Side-chain substitutions in a nanobody designed against phosphinothricin acetyltransferase

The target is phosphinothricin acetyltransferase from Actinomycetes: MSTIVRDAVPADAPGVAAVFEPYVRDSVVTFETDPPSVAAWESRLAADLPFVVLTVDGVVKGYAYASPWRPKPAYRHTVETTVYLSADATGQGHGRTLMARLLKRCKENGYRQAVAVVVAAPDESSLRLHEALGYEEAGRLTKVGWKQGQWLDTLLLQREL

The starting nanobody, numbered sequentially along the chain, is: QVQLQESGGGLVQPGGSLRLSCAASGFPIINYMMNWVRQAPEKGLEWVSAIKGPEGNKYYKDSVKGRFTVSRDNAKNTLYLQMNSLKPEDAAQYYCAKYVYIRDELKMYRGQGTQVTVSS

Structure prediction before any mutation:
């Protein structure tokens, strides 16, 4: 069994899509309701923002990436960070490894702040992961999402890079 | 301003070769992920190959590995795609591309493209 964390490339788009799709369809942890196409992932993967994957025996089992935090130009040194793992790859420290690599890439690329937006859910594994990586709660937005027939809060978590 | 200009397309027989060029201006290509993408008639845009950053790591779609080679000349600010063993499914308009977030929207900079036609 070979577990590798590496920079992602557009050829990884089908694997990234496969990791994300069940969360869109079967969970509230993303507010996305239609999974992005493979072509949409290819375009994101071709951008110059950090994007990393974890593979097991050549199969993508997780990913993490940075995207712009907000559109106004003054925000350009701040990224939003996102991490997902296939269900069968959770609970093994892979999220921490992925995020540590992503944050290193963000710092290398000159970003100064990282923000994560985490849906408040009974399963606090994402919150604990981010706390272990030095994120701190910067705020809570109540009832800002609606999915699966329920109103959902988000937690804003932040760390300096 | 960012400008990209592709050239080198043409008509070849199956098994033939072509070398595409992309002249870039307005930014140094060594610092970015530079991509080749293609579009066949009535099909969506398909990523083909990239070369990334000062280290020059090269990446390929599985269907072109072993047949295509991406390269660059940083002094000329020019990206290349050497295409060998061409197949009919490789026929497409080829673009070099740089993807940039402007605000929170991902934008693709590309040139006019160059046509690759593969036929007997």
């Amino acid at each position: 069994m070979s577990t590798i964390v590496r920079d992602a490339v557009p050829a990884d788009a089908p694997g990234v899509a496969a990791v994300f799709e069940p969360y869109v369809r079967d969970s509230v942890v993303t507010f996305e309701t239609d999974p992005p196409s493979v072509a949409a992932w290819e375009s994101r993967l071709a951008a110059d923002l950090p994007f990393v994957v974890l593979t097991v025996d050549g199969v993508v089992k997780g990913y993490a990436y940075a995207s712009p935090w907000r559109p106004k130009p003054a925000y350009r040194h701040t990224v939003e960070t996102t991490v997902y793992l296939s269900a069968d790859a959770t609970g093994q420290g892979h999220g921490r490894t992925l995020m540590a690599r992503l944050l290193k890439r963000c710092k290398e690329n000159g970003y100064r702040q990282a923000v994560a937006v985490v849906v408040a859910a009974p399963d606090e594994s994402s919150l604990r992961l981010h706390e272990a990586l030095g994120y701190e709660e910067a705020g809570r937005l109540t009832k800002v999402g609606w999915k699966q027939g329920q109103w959902l809060d988000t937690l804003l978590l932040q760390r300096e890079l | 301003q960012v400008q990209l200009q592709e050239s080198g397309g043409g008509l070849v027989q199956p098994g033939g070769s072509l070398r595409l060029s992309c002249a870039a201006s307005g930014f140094p290509i060594i610092n970015y992920m530079m991509n080749w993408v293609r579009q066949a008639p009535e099909k969506g845009l398909e990523w083909v190959s990239a070369i990334k950053g000062p280290e020059g790591n090269k990446y390929y779609k599985d269907s072109v590995k072993g047949r295509f080679t991406v390269s660059r000349d940083n002094a000329k600010n020019t990206l290349y795609l050497q295409m060998n063993s061409l197949k009919p499914e490789d026929a497409a308009q080829y673009y070099c591309a740089k993807y940039v977030y402007i605000r929170d929207e991902l934008k693709m900079y590309r040139g006019q493209g160059t046509q690759v036609t593969v036929s007997s």

All structures and outcomes described here reflect how a computational model sees the interface, and none comes from a laboratory measurement.

The first trial makes Y99E in the binder's CDR3, where Tyr99 rests against Ser43 and Ala46 of a target helix. The substitution is predicted to weaken binding. The variant cannot be placed reliably on the target, so its contacts are unknown, but a charged carboxylate is probably a poor replacement for a ring lying over these small residues.

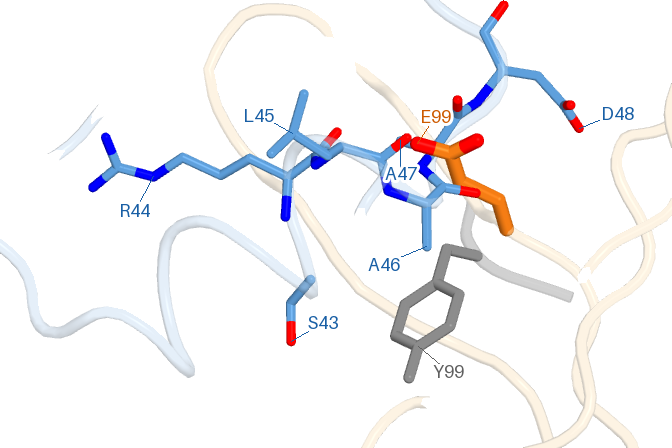
Y99E, laid onto the starting design's pose beside target residues Ser43 to Asp48, with the old side chain in gray, the new one in orange and the target's residues in blue. Throughout, dashed lines are the polar contacts of just the one model drawn; the text counts only contacts that most of the models share.

In CDR2, Y59W enlarges an aromatic residue that touches the target's Val9. The variant scores about level with the starting design and is not kept. Trp59 meets the same valine, which suggests that the larger ring finds nothing more to cover.

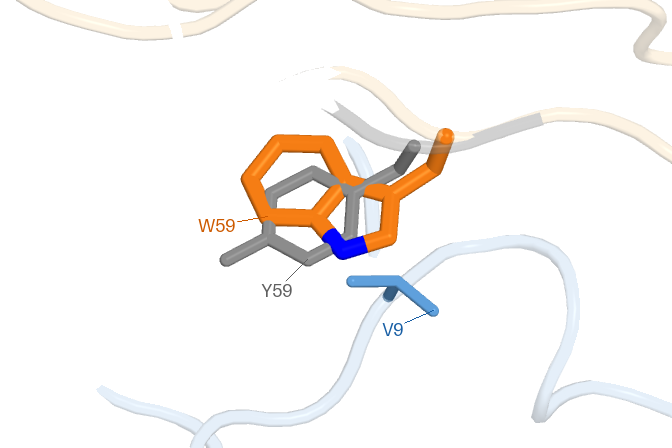
Y59W beside the target's Val9.

The next trial, D104V, replaces a CDR3 aspartate that lies against Pro71 in a target loop. The predicted gain is large, and this variant becomes the best design so far. Val104 reaches the target's Pro68 and Arg70 as well as Pro71. Elsewhere, binder Tyr101 gains a backbone hydrogen bond to target Asp48, and binder Leu106 now meets target Ala47. A nonpolar side chain probably suits the proline rings better than a carboxylate, which is costly to withdraw from water.

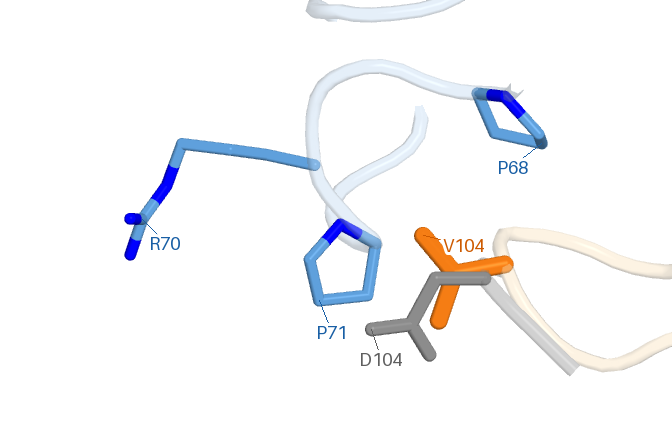
D104V with the target's Pro68, Arg70 and Pro71.

With Val104 in place, R103G removes the neighbouring side chain, which contacts the target's Pro71 and Pro73. The variant is predicted to bind more tightly and is carried forward. Gly103 only grazes the target's Pro68 and Pro71, and the hydrogen bond between binder Tyr101 and target Asp48 disappears, so the contacts do not explain the gain. Glycine may let CDR3 bend in a way that other residues resist.

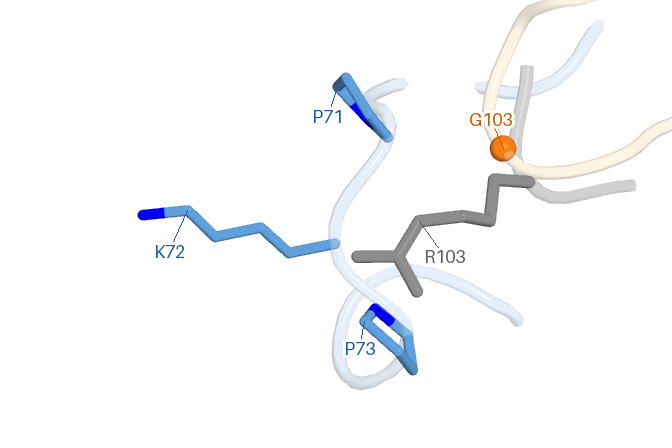
R103G with the target's Pro71, Lys72 and Pro73.

Y99M exchanges the binder's ring over target Ser43 and Ala46 for a flexible, nonpolar chain. It scores below the best design so far. Met99 nevertheless keeps both contacts and adds target Ala47, while binder Met33 gains a backbone hydrogen bond to target Asp48. The shape and rigidity of a ring may matter more here than the range of residues touched.

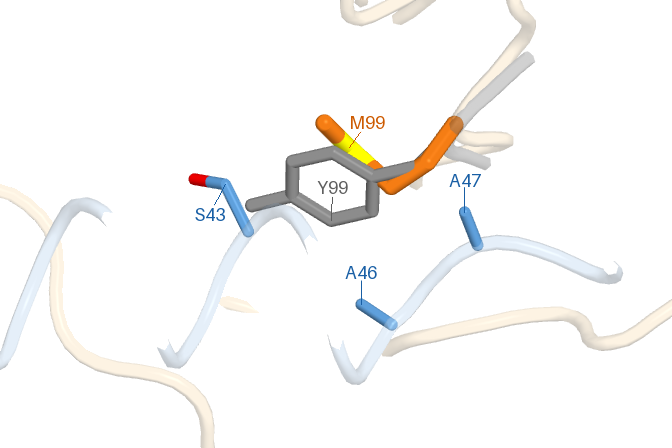
Y99M with the target's Ser43, Ala46 and Ala47.

The trial M33I+Y99L alters the same tyrosine together with Met33 of CDR1, which sits against the target's Pro10 and Ala46. The pair is predicted to be severely damaging. Ile33 loses Pro10 and only skims target residues Ala46 to Asp48, and the binder's Trp47 loses its packing and backbone hydrogen bond with target Glu42. These losses apparently outweigh a new salt bridge between binder Lys52 and target Asp7, as well as the contacts of Leu99, which covers target Ser43, Ala46 and Ala47 and bonds backbone to backbone with Asp48. Neither substitution can be blamed alone.

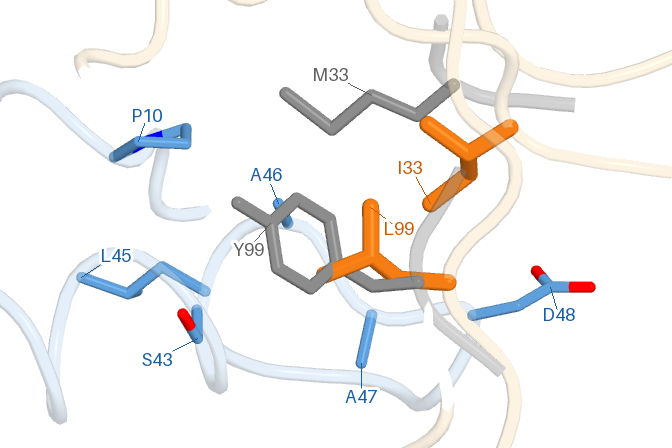
M33I+Y99L with target residues including Pro10, Ser43, Ala46 and Asp48.

N35I+G103L changes two binder residues in faint contact with the target, Asn35 of CDR1 near Pro10 and Ala46, and Gly103 near Pro68 and Pro71. The result is a large predicted loss. Ile35 stays as marginal as the asparagine, Leu103 settles against target Pro71 and Pro73, and binder Trp47 loses its hydrogen bond to target Glu42. Giving up the glycine may be costly, although this trial cannot separate the two effects.

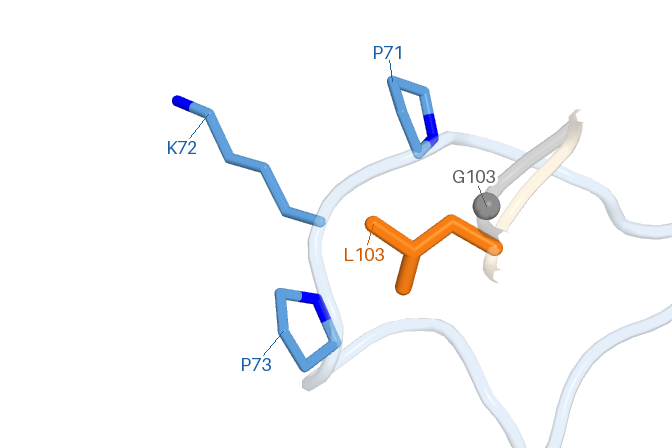
G103L, from the pair N35I+G103L, with the target's Pro71, Lys72 and Pro73.

V100A shortens a CDR3 residue that has no consistent contact with the target. Predicted binding is essentially unchanged, and the valine stays. Ala100 also finds no regular partner, as expected of a side chain outside the interface.

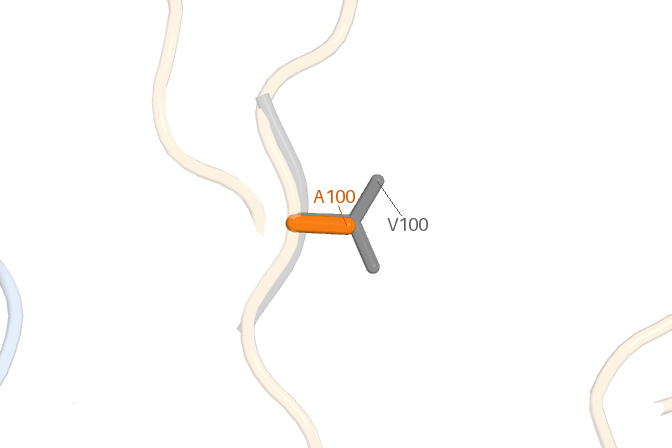
V100A, with no target residue near enough to be drawn.

G103M, made alone, puts a long side chain on the binder glycine that brushes target Pro68 and Pro71. This variant is predicted to bind much more weakly. Met103 does rest on Pro71, but arginine and leucine did too. All three fit the inference that backbone freedom or lack of bulk is worth more at this position than added contact.

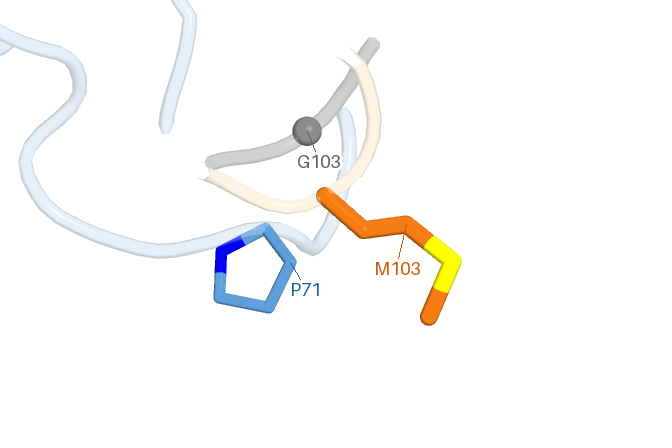
G103M beside the target's Pro71.

V104N places a neutral amide where the binder's valine meets target Pro68, Arg70 and Pro71. It is predicted to weaken binding. Asn104 retains Arg70 and Pro71 but loses Pro68, although binder Met33 gains a backbone hydrogen bond to target Asp48. Since asparagine and aspartate both fall short of valine, the drawback seems to extend beyond charge to polarity or shape.

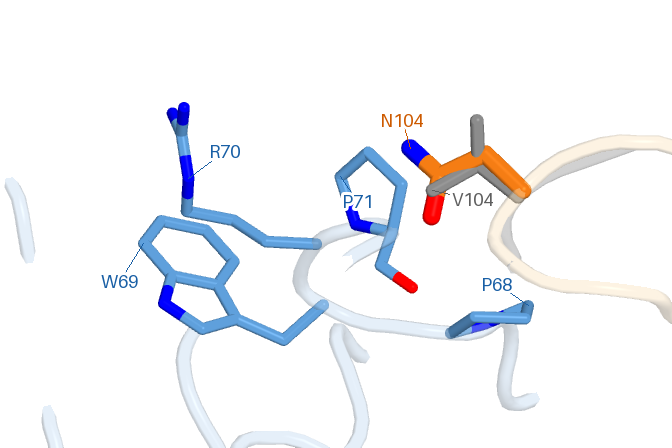
V104N with target residues Pro68 to Pro71.

In CDR2, K58T replaces a lysine with no lasting hold on the target. The substitution is predicted to be tolerated, without advantage, and is not adopted. Thr58 is equally uninvolved, which probably explains why removing the charge matters little.

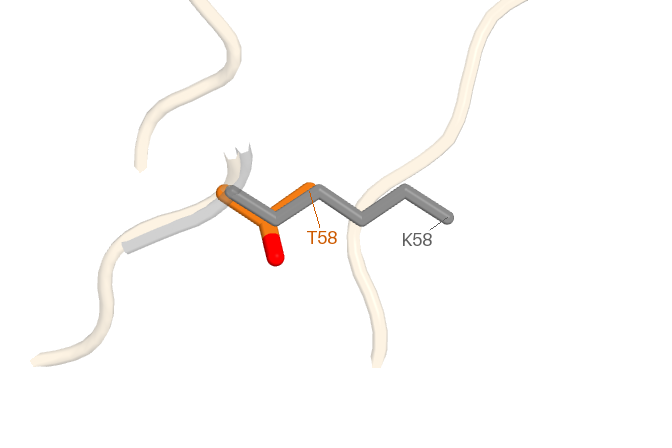
K58T, with no target residue within drawing range.

Y32E introduces an acid into CDR1, where Tyr32 lightly touches the target's Asp48. It scores about the same as the best design so far, which is retained. Glu32 lies close to the like charge of Asp48, and any repulsion may be softened by water at the edge of the interface.

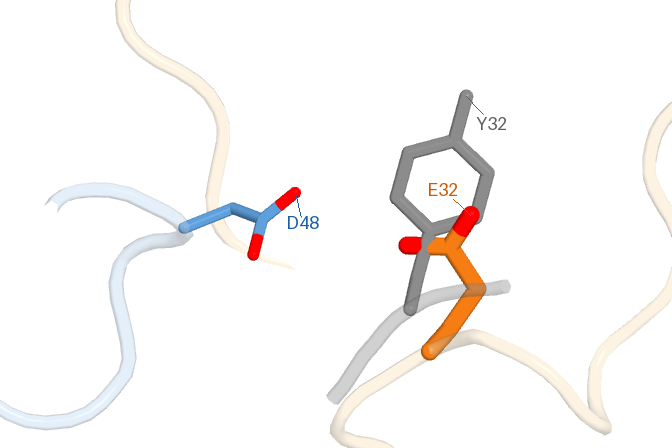
Y32E beside the target's Asp48.

Y99F removes only the hydroxyl from the binder's ring on target Ser43 and Ala46. There is no appreciable predicted gain or loss, and tyrosine is kept. Phe99 holds both contacts and adds target Ala47. Methionine touches the same residues yet fares worse, so the aromatic ring appears to be the useful feature.

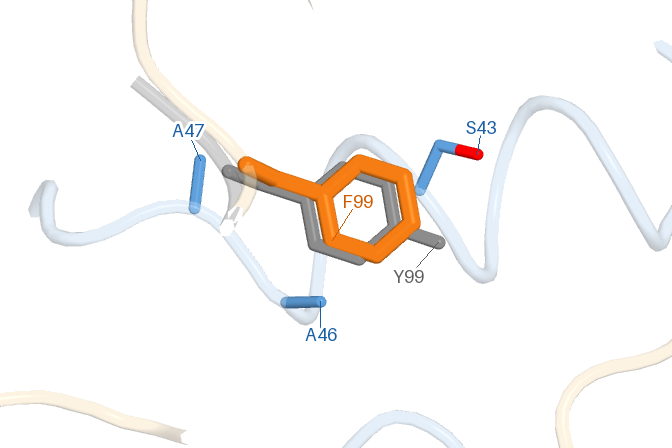
Y99F with the target's Ser43, Ala46 and Ala47.

Y101A strips the ring from a CDR3 tyrosine that lies against the target's Ala47, Leu49 and Pro68. The variant scores far below the best design so far. Ala101 still reaches Leu49 and Pro68 but not Ala47, and binder Val104 comes away from target Arg70 and Pro71. The tyrosine probably both fills this nonpolar patch and positions the adjoining part of CDR3.

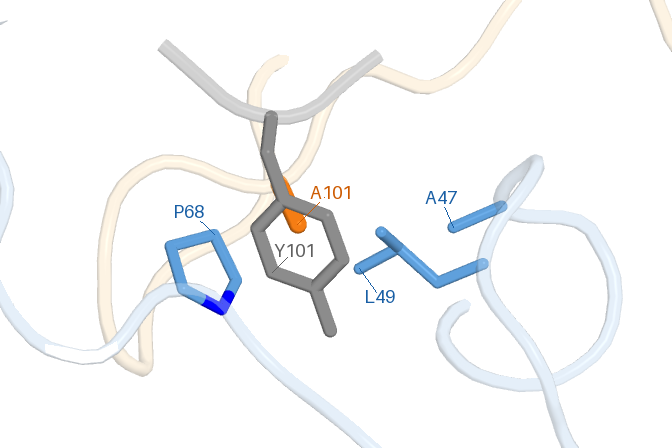
Y101A with the target's Ala47, Leu49 and Pro68.

Y32E+V100A combines two individually neutral substitutions, at the binder tyrosine that grazes target Asp48 and the valine that lacks a regular partner. Together they are predicted to strengthen binding, and both are kept. Glu32 now has no persistent target contact, Ala100 just reaches Asp48, and binder Tyr101 regains its backbone hydrogen bond to that residue. A small resettling of the binder's loops that requires both changes is a plausible, though uncertain, explanation.

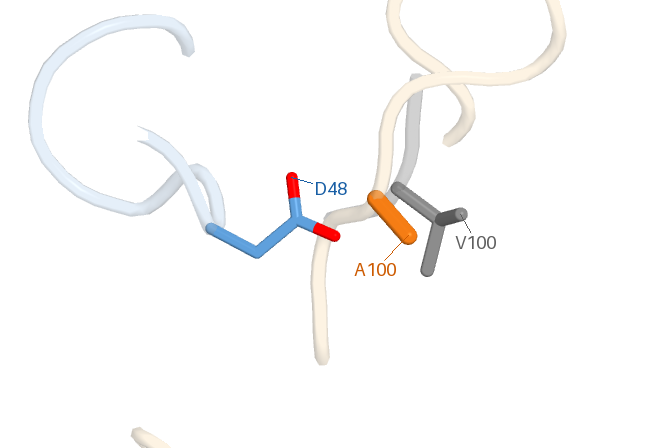
V100A, from the pair Y32E+V100A, beside the target's Asp48.

The best design overall carries Y32E+V100A+R103G+D104V and is predicted to bind far more tightly than the start, with a confidently modelled interface. Its sequence is: QVQLQESGGGLVQPGGSLRLSCAASGFPIINEMMNWVRQAPEKGLEWVSAIKGPEGNKYYKDSVKGRFTVSRDNAKNTLYLQMNSLKPEDAAQYYCAKYAYIGVELKMYRGQGTQVTVSS

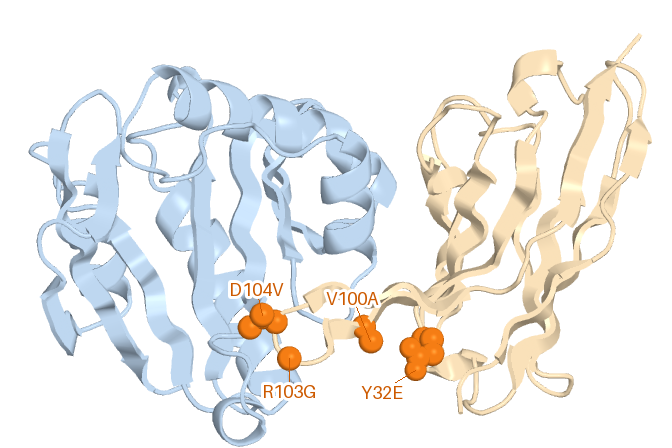
The whole final complex, with the target in pale blue, the binder in pale orange and the side chains changed by Y32E+V100A+R103G+D104V as orange spheres.

The predictions favor a binder whose CDR3 lays aromatic and nonpolar side chains over the target's helix around Ser43 and the loops around Leu49 and Pro71. This means tyrosine or phenylalanine at binder position 99, a large residue such as tyrosine at 101, glycine at 103 and a compact nonpolar residue such as valine at 104. Glu32 and Ala100 help only as a pair. The rest of the modelled interface sets binder Leu106 on target Ser43, Arg44 and Ala47, binder Met33 on target Pro10 and Ala46, and a binder tyrosine or tryptophan at 59 on target Val9. In the binder's framework, Trp47 covers target Pro10, Ala11 and Glu42, and Lys61 forms a salt bridge with that glutamate, although neither is varied in these trials. The predictions disfavor a charged or flexible replacement at binder position 99, truncation at 101, bulk at 103 and a polar residue at 104, and they give no reason to prefer a side chain merely because it touches more of the target.